The target is a C-methyltransferase domain-containing protein from a Pelagibacterales bacterium, possibly a single domain of the full protein. The binder, an antibody Fv, sits on a mostly loop-built site beside a few short helices and strands.

Target: MESRNIKLTKNLQKKIYKVRENVRKNILKLKSKNSKVIGYGSPAKATTALNFFGISSEIECIVEDNKLKHGKFLPGMNIPIVSRSEIKPKPDYALVLAWNFFDEIKKNNIDLAQKFINIKDLES

Starting binder: VH: EVQLVESGGGLVQPGGSLRLSCVASGFTFSKYVMNWVRQAPGKGLEWLSYIGRWLLITYYADSVKGRFTISRDNAKNSMYLQMNSLRAEDTAVYYCVRIDSVLVGGRLYKYMDSWGQGTLVTVSS VL: DIVMTQSPLSLPVTPGEPASISCRSSQSLLNGGFNYLDWYLQKPGQSPQLLIYLASYRFSGVPDRFSGSGSGTDFTLKISRVEAEDVGVYYCMQTLQLYTFGQGTRLEIK

The predicted pose of the binder on its target:
């Protein structure tokens, strides 16, 4: 007999899966247009998100403010963690993985990319 | 068919310089991260260098940092390794390596999928 | 600076017998529930080929006699029944931060 908590867990799992597929589909659209994409966010959150969404091959690097992380790579993805000063030429998109801070990140990095994408906007 | 063809190896004296080339065909070169890996005679594999796709960020093993420079020309489907201040321990076969991805269980995993035939560098006085 | 150490460096095996190769990392390769370690086989005269990824996942087309296990710093590749085509040099490789190969283990038929 399936408990109420098991049913709620299954419904949540379906929602999470749909979000994953939507984000993946939207990123692959950018790739099909030969768009140049970088990420912005903490390496730990970036690793988790890129693995979950299966989009690591579409992201050239992760921009991180913490100097202690520069010169390292996201585990198993060979995606370098870099300072914003290494971003030349300017990419088409910067994917912001920390959606709660999107406006602040965009404002403080206006020259980093042609456009900024909030990962939350790719969920639908 | 994916092909990677290295060239530029040869005999060089310690302290000398050599430039290796790798010409790629059968795939869209600019979409792939590229690496150099070497294998000294009778010894194991050693990863040497990484170069990004279009951003051209580079990284090096400590054993070659400051002496070797990786570069690429996407218009010519080519990657290069400039080797300076060569030492006897740099004697090896040098391989051009493409990194690709495989999708298993919804997870993209990256691996060394294509290797050239190698080019021999001998550093001897 | 992750150092990978394999043992043994040479492994003579009788066909049909099991084989076991050890790999030790100077740092934990465990991150986010995954162990970032691959196993490659370089057969004589050939380029290396992927056998096992993320410590325990068999790559497509690899026979089920090959299995990987371990976590953190200690890893093992096992071949349940060695066949003649298994001859070559086996490398572990960490993939947590770029790449570092172990020294290799030469498997030979005795």
């Amino acid at each position: 007999m399936e408990s109420r908590n098991i049913k709620l867990t299954k419904n949540l799992q379906k929602k999470i899966y749909k979000v994953r597929e939507n984000v993946r589909k939207n990123i692959l659209k950018l790739k099909s247009k030969n768009s140049k994409v970088i990420g912005y966010g903490s390496p730990a959150k970036a690793t988790t998100a890129l693995n979950f969404f299966g989009i690591s091959s579409e992201i050239e690097c992760i921009v991180e403010d913490n100097k202690l992380k520069h010169g390292k790579f996201l585990p198993g993805m060979n995606i370098p963690i870099v300072s914003r000063s290494e971003i030349k030429p300017k990419p088409d998109y910067a994917l912001v993985l920390a959606w709660n801070f999107f406006d602040e990140i965009k404002k403080n990095n206006i020259d980093l990319a042609q456009k900024f994408i909030n990962i939350k906007d790719l969920e639908s | 068919e994916v092909q990677l063809v290295e060239s530029g190896g040869g005999l060089v004296q310690p302290g000398g310089s050599l430039r290796l080339s790798c010409v790629a065909s059968g795939f869209t070169f600019s979409k792939y991260v590229m690496n150099w890996v070497r294998q000294a005679p009778g010894k194991g594999l050693e990863w040497l260098s990484y170069i990004g796709r279009w951003l051209l960020i580079t990284y090096y093993a400590d054993s070659v940092k400051g002496r070797f420079t990786i570069s690429r020309d996407n218009a010519k489907n080519s990657m290069y390794l400039q080797m300076n201040s060569l030492r006897a321990e740099d004697t090896a076969v040098y391989y051009c390596v493409r990194i690709d991805s495989v999708l298993v269980g919804g997870r993209l995993y990256k691996y060394m999928d294509s290797w050239g035939q190698g080019t021999l560098v001998t550093v001897s006085s | 600076d992750i150092v990978m150490t394999q043992s043994p460096l040479s492994l003579p095996v009788t066909p049909g017998e099991p084989a076991s190769i050890s790999c030790r990392s100077s740092q934990s390769l465990l991150n986010g529930g995954f162990n970032y370690l691959d196993w490659y086989l370089q057969k004589p005269g050939q380029s290396p080929q992927l056998l096992i990824y993320l410590a325990s996942y068999r790559f497509s087309g690899v026979p089920d006699r090959f299995s990987g296990s371990g976590s953190g710093t200690d890893f093992t590749l096992k071949i349940s029944r060695v066949e003649a085509e298994d001859v070559g040099v086996y490398y572990c490789m960490q993939t947590l931060q770029l790449y570092t190969f172990g020294q290799g283990t030469r498997l030979e038929i005795k």

All structures and binding outcomes here are computed predictions, and none has been checked by experiment. Heavy- and light-chain residues carry the prefixes H: and L:, while target residues have none. Numbering is sequential along each chain rather than by an antibody scheme. Each step modifies the running best, initially the starting binder.

Problem: In CDR-H2, H:G52 grazes E60, H:R53 forms a salt bridge with E60 and hydrogen bonds to the S57 and I59 backbone, and H:W54 lies against K36, I38, E60 and P91. L:L98 rests on F73. Is predicted binding diminished in the variant with H:G52N, H:R53G, H:W54N and L:L98Y?

Solution: Yes, greatly, and no reliable binding pose emerges. Losing both the arginine's charge and the tryptophan's broad ring is a plausible cause, though no substitution is isolated. The starting binder stays.

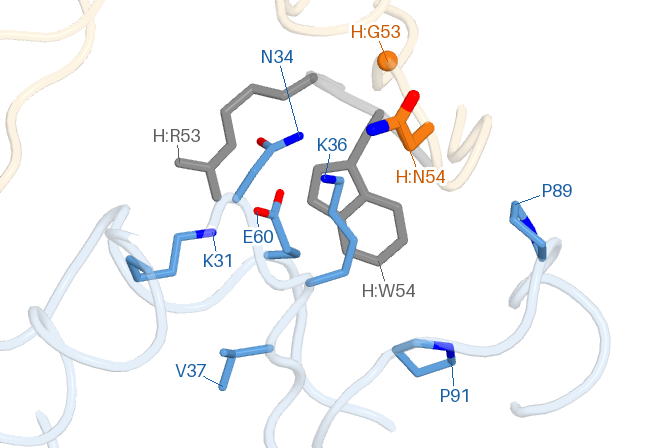
H:W54N and H:R53G near K36, E60 and P91, with old side chains gray, new ones orange and target residues blue. In every panel, a dashed line is a polar contact in that particular model; the description keeps to bonds found in a majority of the models.

Problem: H:L108, in CDR-H3, only brushes R24, G54, S56 and S57. Does H:L108Q render the binder less effective in the prediction?

Solution: No, far more effective. Glutamine hydrogen-bonds to the backbone of G54, S56 and S57 and to the S57 side chain, and nestles against I55. Its amide probably satisfies polar groups that leucine cannot. Nearby, H:S101 gains a hydrogen bond to S57, and the H:G106 backbone gains one to R24. This becomes the running best.

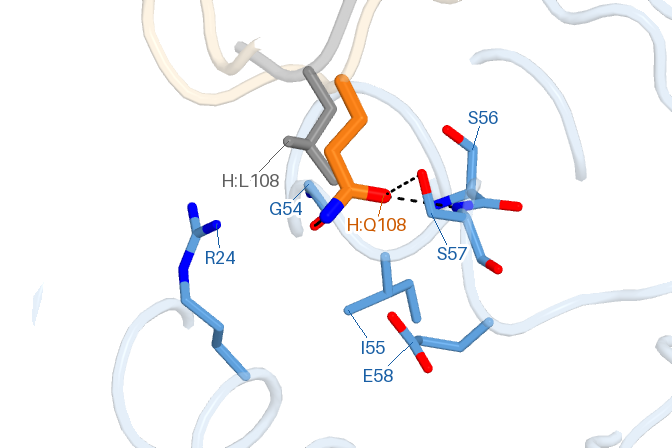
H:L108Q beside G54, I55, S56 and S57.

Problem: H:S101 hydrogen-bonds to S57, H:Q108 to the G54–S57 stretch and H:K110 to the M77 backbone, while L:Y36 touches G76. Do H:S101V, H:Q108L, H:K110R and L:Y36F make a better or a worse predicted binder?

Solution: A much worse one, so they are dropped. Valine still touches S57, phenylalanine keeps G76, and arginine adds a bond to the S56 backbone. Leucine, however, retains only contact with G54, and H:Y50 and H:L55 lose hydrogen bonds to N78 and E60. Undoing the previous gain is the likeliest cause, although the others may contribute.

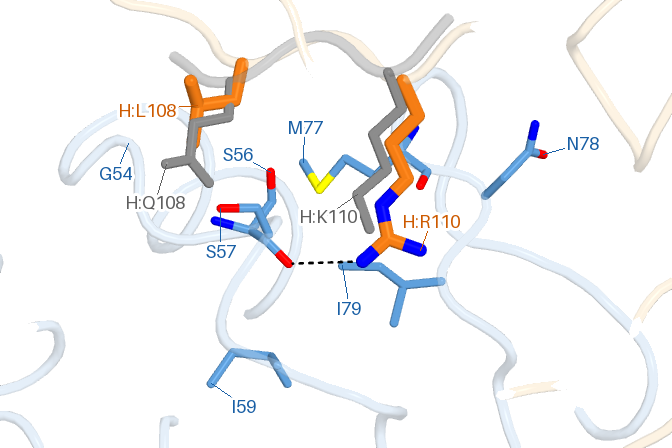
H:Q108L and H:K110R with G54, S56, S57 and M77.

Problem: H:I57, in CDR-H2, sits against C61, P80 and V82. Is modelled binding diminished in the H:I57L variant?

Solution: No, it is enhanced, and the substitution joins the running best. Leucine keeps P80 and V82, while both it and H:L55 lose touch with C61. These contacts do not explain the gain; leucine's shape may simply fit this hydrophobic patch more comfortably.

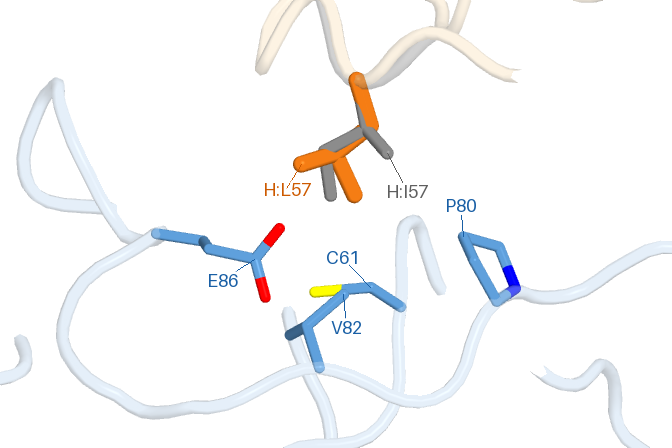
H:I57L near C61, P80 and V82.

Problem: L:G32, in CDR-L1, has no consistent contact with the target. Does L:G32M render the binder less effective, as modelled?

Solution: No, about equally effective, and it is not adopted here. Methionine reaches T47, T48 and N51, while H:R53 loses some close contact with E60. A hydrophobic side chain may earn little on this polar patch.

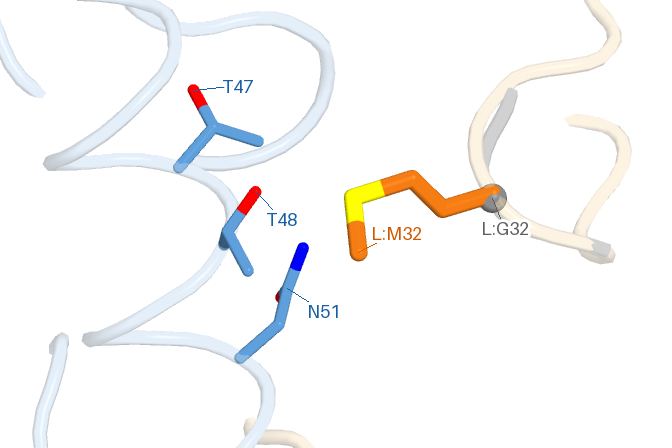
L:G32M beside T47, T48 and N51.

Problem: H:L55 hydrogen-bonds to E60 through its backbone and leans on E60, I87 and K88. Is H:L55P expected to give a better or a worse binder?

Solution: A far worse binder, so leucine stays. Proline only skims these residues. H:W54 gains P89 but loses I38, and H:R53 loses its bond to I59. Proline has no backbone NH and restricts the loop's shape, so it probably unsettles its neighbours as well as shortening the reach toward I87.

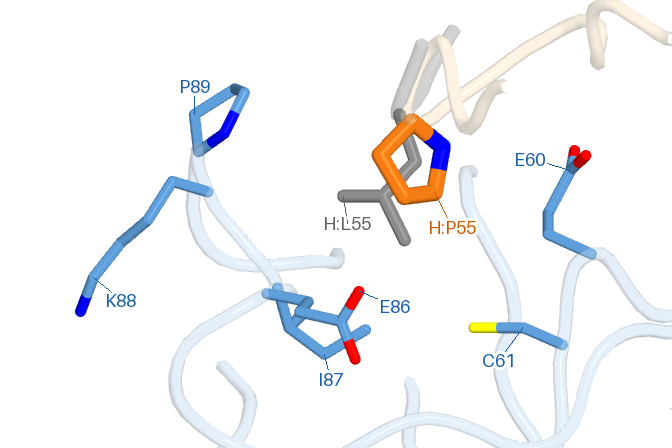
H:L55P near E60, I87 and K88.

Problem: H:V33 grazes N78, H:Q108 bonds to the G54–S57 stretch, L:Y36 touches G76, and L:Q97 hydrogen-bonds to the F73 backbone. Is predicted binding diminished by H:V33P, H:Q108Y, L:Y36F and L:Q97E together?

Solution: Yes, severely, and the set is discarded. The model finds no convincing pose. Tyrosine is probably too bulky to reproduce the glutamine's hydrogen bonds, but any of the substitutions could share the blame.

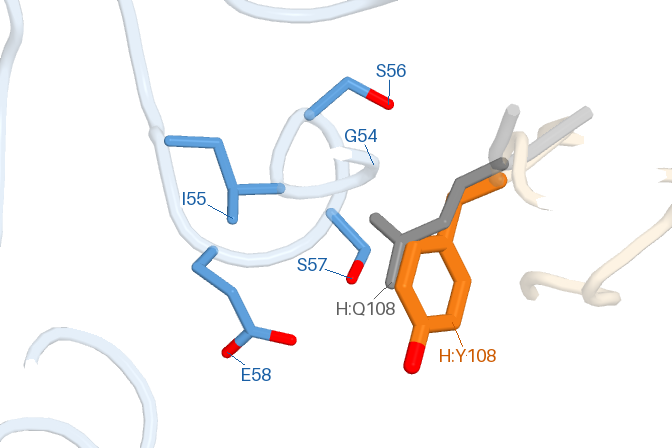
H:Q108Y beside G54, I55, S56 and S57.

Problem: H:K110, in CDR-H3, hydrogen-bonds to the M77 backbone and lies against N78. Does H:K110Q render the binder less effective in the model?

Solution: No, about as effective, and the running best is unchanged. Glutamine bonds to N78 instead, and H:G106 gains a backbone bond with G54. One polar contact seems to replace another, suggesting that the positive charge is dispensable.

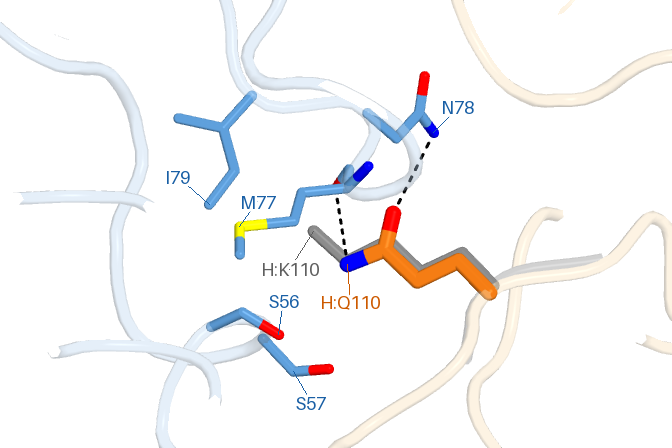
H:K110Q near M77 and N78.

Problem: H:L55 contacts E60, I87 and K88, L:N31 rests on P75, L:A55 has no lasting target contact, and L:Q97 bonds to the F73 backbone. Do H:L55V, L:N31Y, L:A55G and L:Q97E make a better or a worse predicted binder?

Solution: A far worse one, with no trustworthy pose, and none is kept. Valine shortens the reach toward I87, and glutamate lacks the amide NH that glutamine can offer to a backbone carbonyl. Either could matter, but their effects cannot be separated.

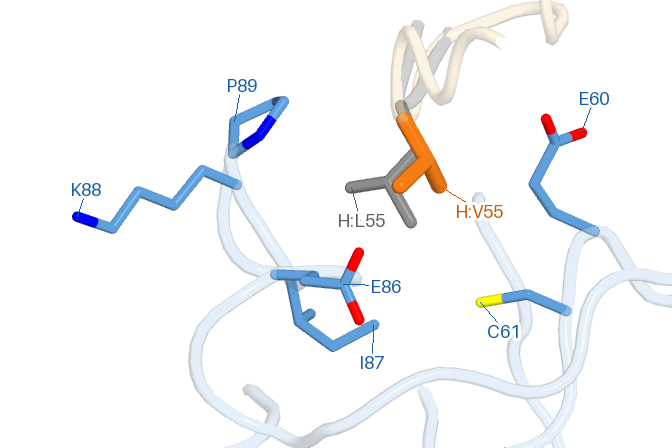
H:L55V near E60, I87 and K88.

Problem: L:F59, in CDR-L2, makes no regular contact with the target. Is computed binding diminished in the L:F59A variant?

Solution: No, it is essentially undiminished. Alanine also stays clear of the target, which likely explains the indifference, although H:Y50 loses some contact with N78. The running best stands.

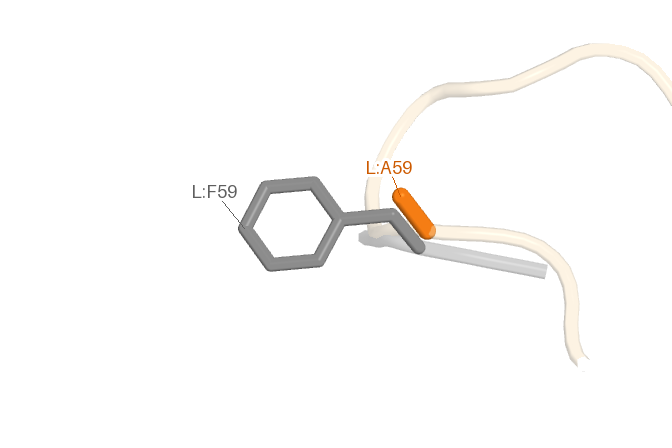
L:F59A, with no target residue close enough to be drawn.

Problem: H:V33 brushes N78, H:R53 pairs with E60, H:W54 covers K36, I38 and P91, and L:L98 touches F73. Do H:V33G, H:R53F, H:W54H and L:L98I render the binder less effective in the prediction?

Solution: Yes, much less effective, and they are rejected. No dependable pose is found. Phenylalanine cannot form a salt bridge, and histidine covers less surface than tryptophan. As in the first step, H:R53 and H:W54 are suspects, but L:L98 also changes both times.

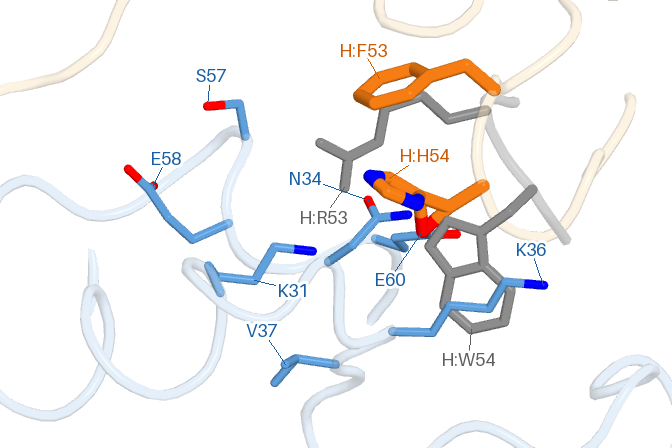
H:W54H and H:R53F with K36, S57 and E60.

Problem: H:G106, in CDR-H3, lightly touches R24 and the N51–G54 stretch. Does H:G106L give a better or a worse modelled binder?

Solution: Neither; it stays comparable, and glycine is retained. Leucine finds R20, a peripheral contact that apparently adds little.

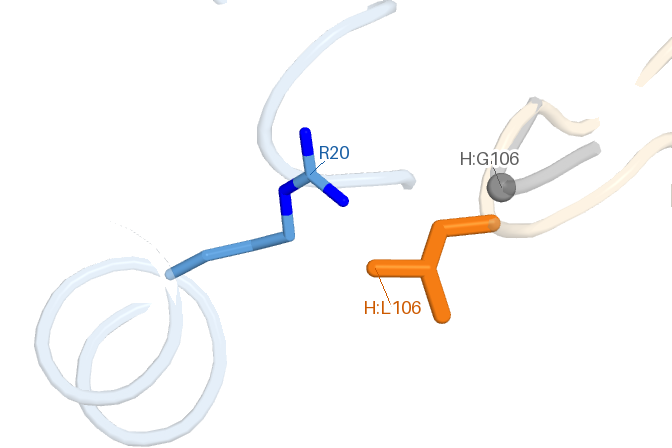
H:G106L beside R20.

Problem: L:N31, in CDR-L1, rests on P75. Is predicted binding diminished with L:N31Y alone?

Solution: No, it is about the same, so the running best holds. Tyrosine keeps P75 and adds T47. There seems to be room for a ring, making this substitution an unlikely sole cause of the earlier loss that included it.

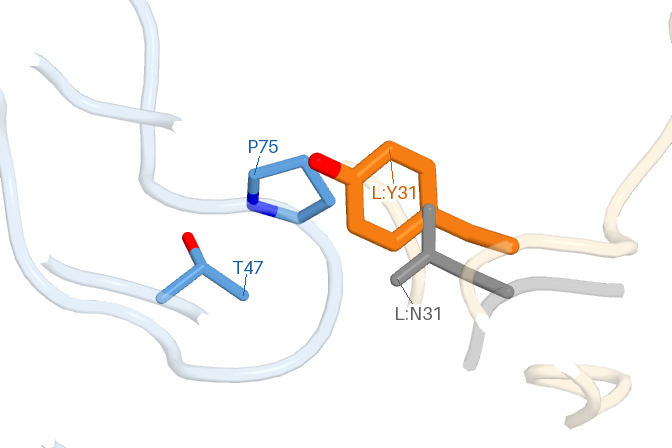
L:N31Y with T47 and P75.

Problem: H:S101 hydrogen-bonds to S57. Does H:S101I render the binder less effective, as computed?

Solution: No, roughly as effective, though it is not carried forward. Isoleucine has no stable target contact, so the serine's bond appears expendable, perhaps because H:Q108 already engages S57.

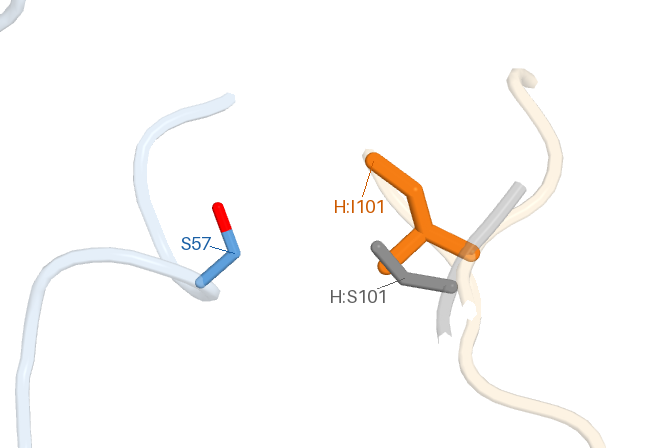
H:S101I near S57.

Problem: H:R107, in CDR-H3, lies against N51. Does H:R107S make a better or a worse predicted binder?

Solution: Neither, and arginine stays. Serine still touches N51 and hydrogen-bonds to its backbone, so a small polar residue seems sufficient.

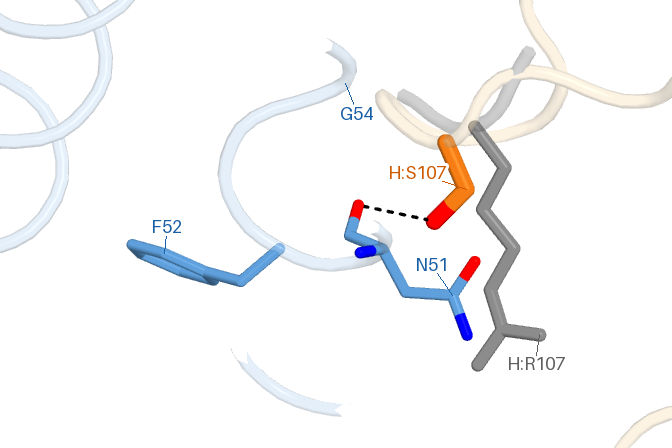
H:R107S near N51, F52 and G54.

Problem: H:L56 grazes E60, H:L103 grazes R24, L:N31 rests on P75, and L:G32 has no persistent contact. Is predicted binding diminished by H:L56K, H:L103E, L:N31H and L:G32M together?

Solution: No, it is enhanced, and all four enter the running best. Glutamate forms a salt bridge with R24, lysine still only grazes E60, histidine keeps P75, and methionine meets T48 and N51. H:S101 loses its bond to S57. The salt bridge is an attractive explanation, especially as L:G32M alone made little difference, but no variant isolates it.

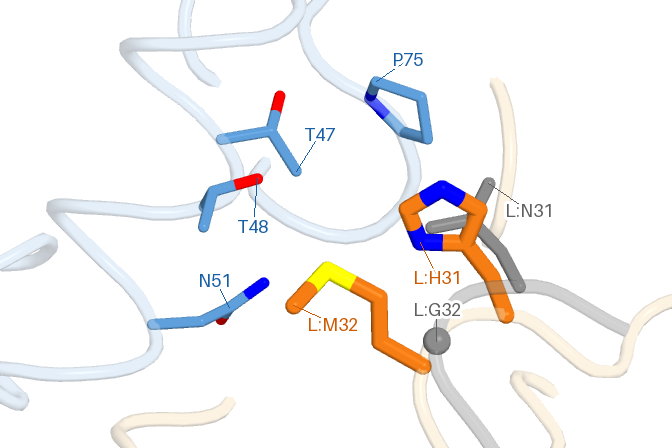
L:N31H and L:G32M with T47, T48, N51 and P75.

This last variant is the overall best, with a confidently modelled interface and far better predicted binding than the start. It carries H:L56K, H:I57L, H:L103E, H:L108Q, L:N31H and L:G32M.

Final binder: VH: EVQLVESGGGLVQPGGSLRLSCVASGFTFSKYVMNWVRQAPGKGLEWLSYIGRWLKLTYYADSVKGRFTISRDNAKNSMYLQMNSLRAEDTAVYYCVRIDSVEVGGRQYKYMDSWGQGTLVTVSS VL: DIVMTQSPLSLPVTPGEPASISCRSSQSLLHMGFNYLDWYLQKPGQSPQLLIYLASYRFSGVPDRFSGSGSGTDFTLKISRVEAEDVGVYYCMQTLQLYTFGQGTRLEIK

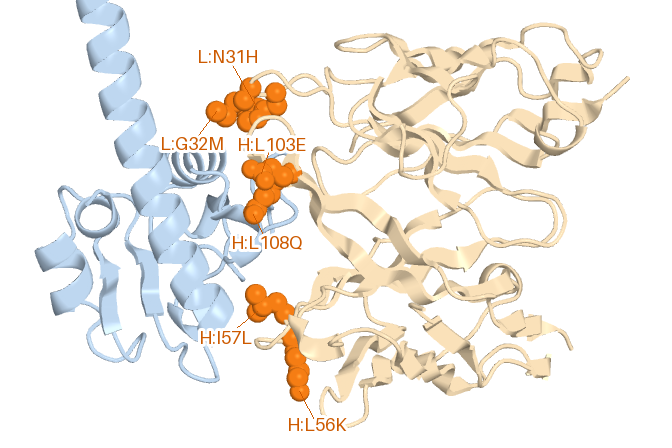
The whole final complex, with the target pale blue, the binder pale orange and side chains that differ from the start as orange spheres.

Against this target, the predictions most clearly favor glutamine at H:108, whose amide bonds to the G54–S57 stretch, and leucine at H:55 and H:57, against the hydrophobic I87 and V82. The best designs also keep a positive H:R53 paired with E60 and a large aromatic H:W54 over I38 and P91, although these are only ever changed in groups. H:Y50, H:Y59, L:Q97 and L:L98 surround F73 with nonpolar contacts and a backbone hydrogen bond. An acidic residue at H:103, facing R24, is promising but unproven alone.

The predictions tolerate the single substitutions tried at H:101, H:106, H:107, H:110, L:31, L:32 and L:59, where added contact alone brings no clear gain. They disfavor proline at H:55, leucine at H:108, and combinations that remove H:R53 and H:W54 or replace L:Q97 with glutamate.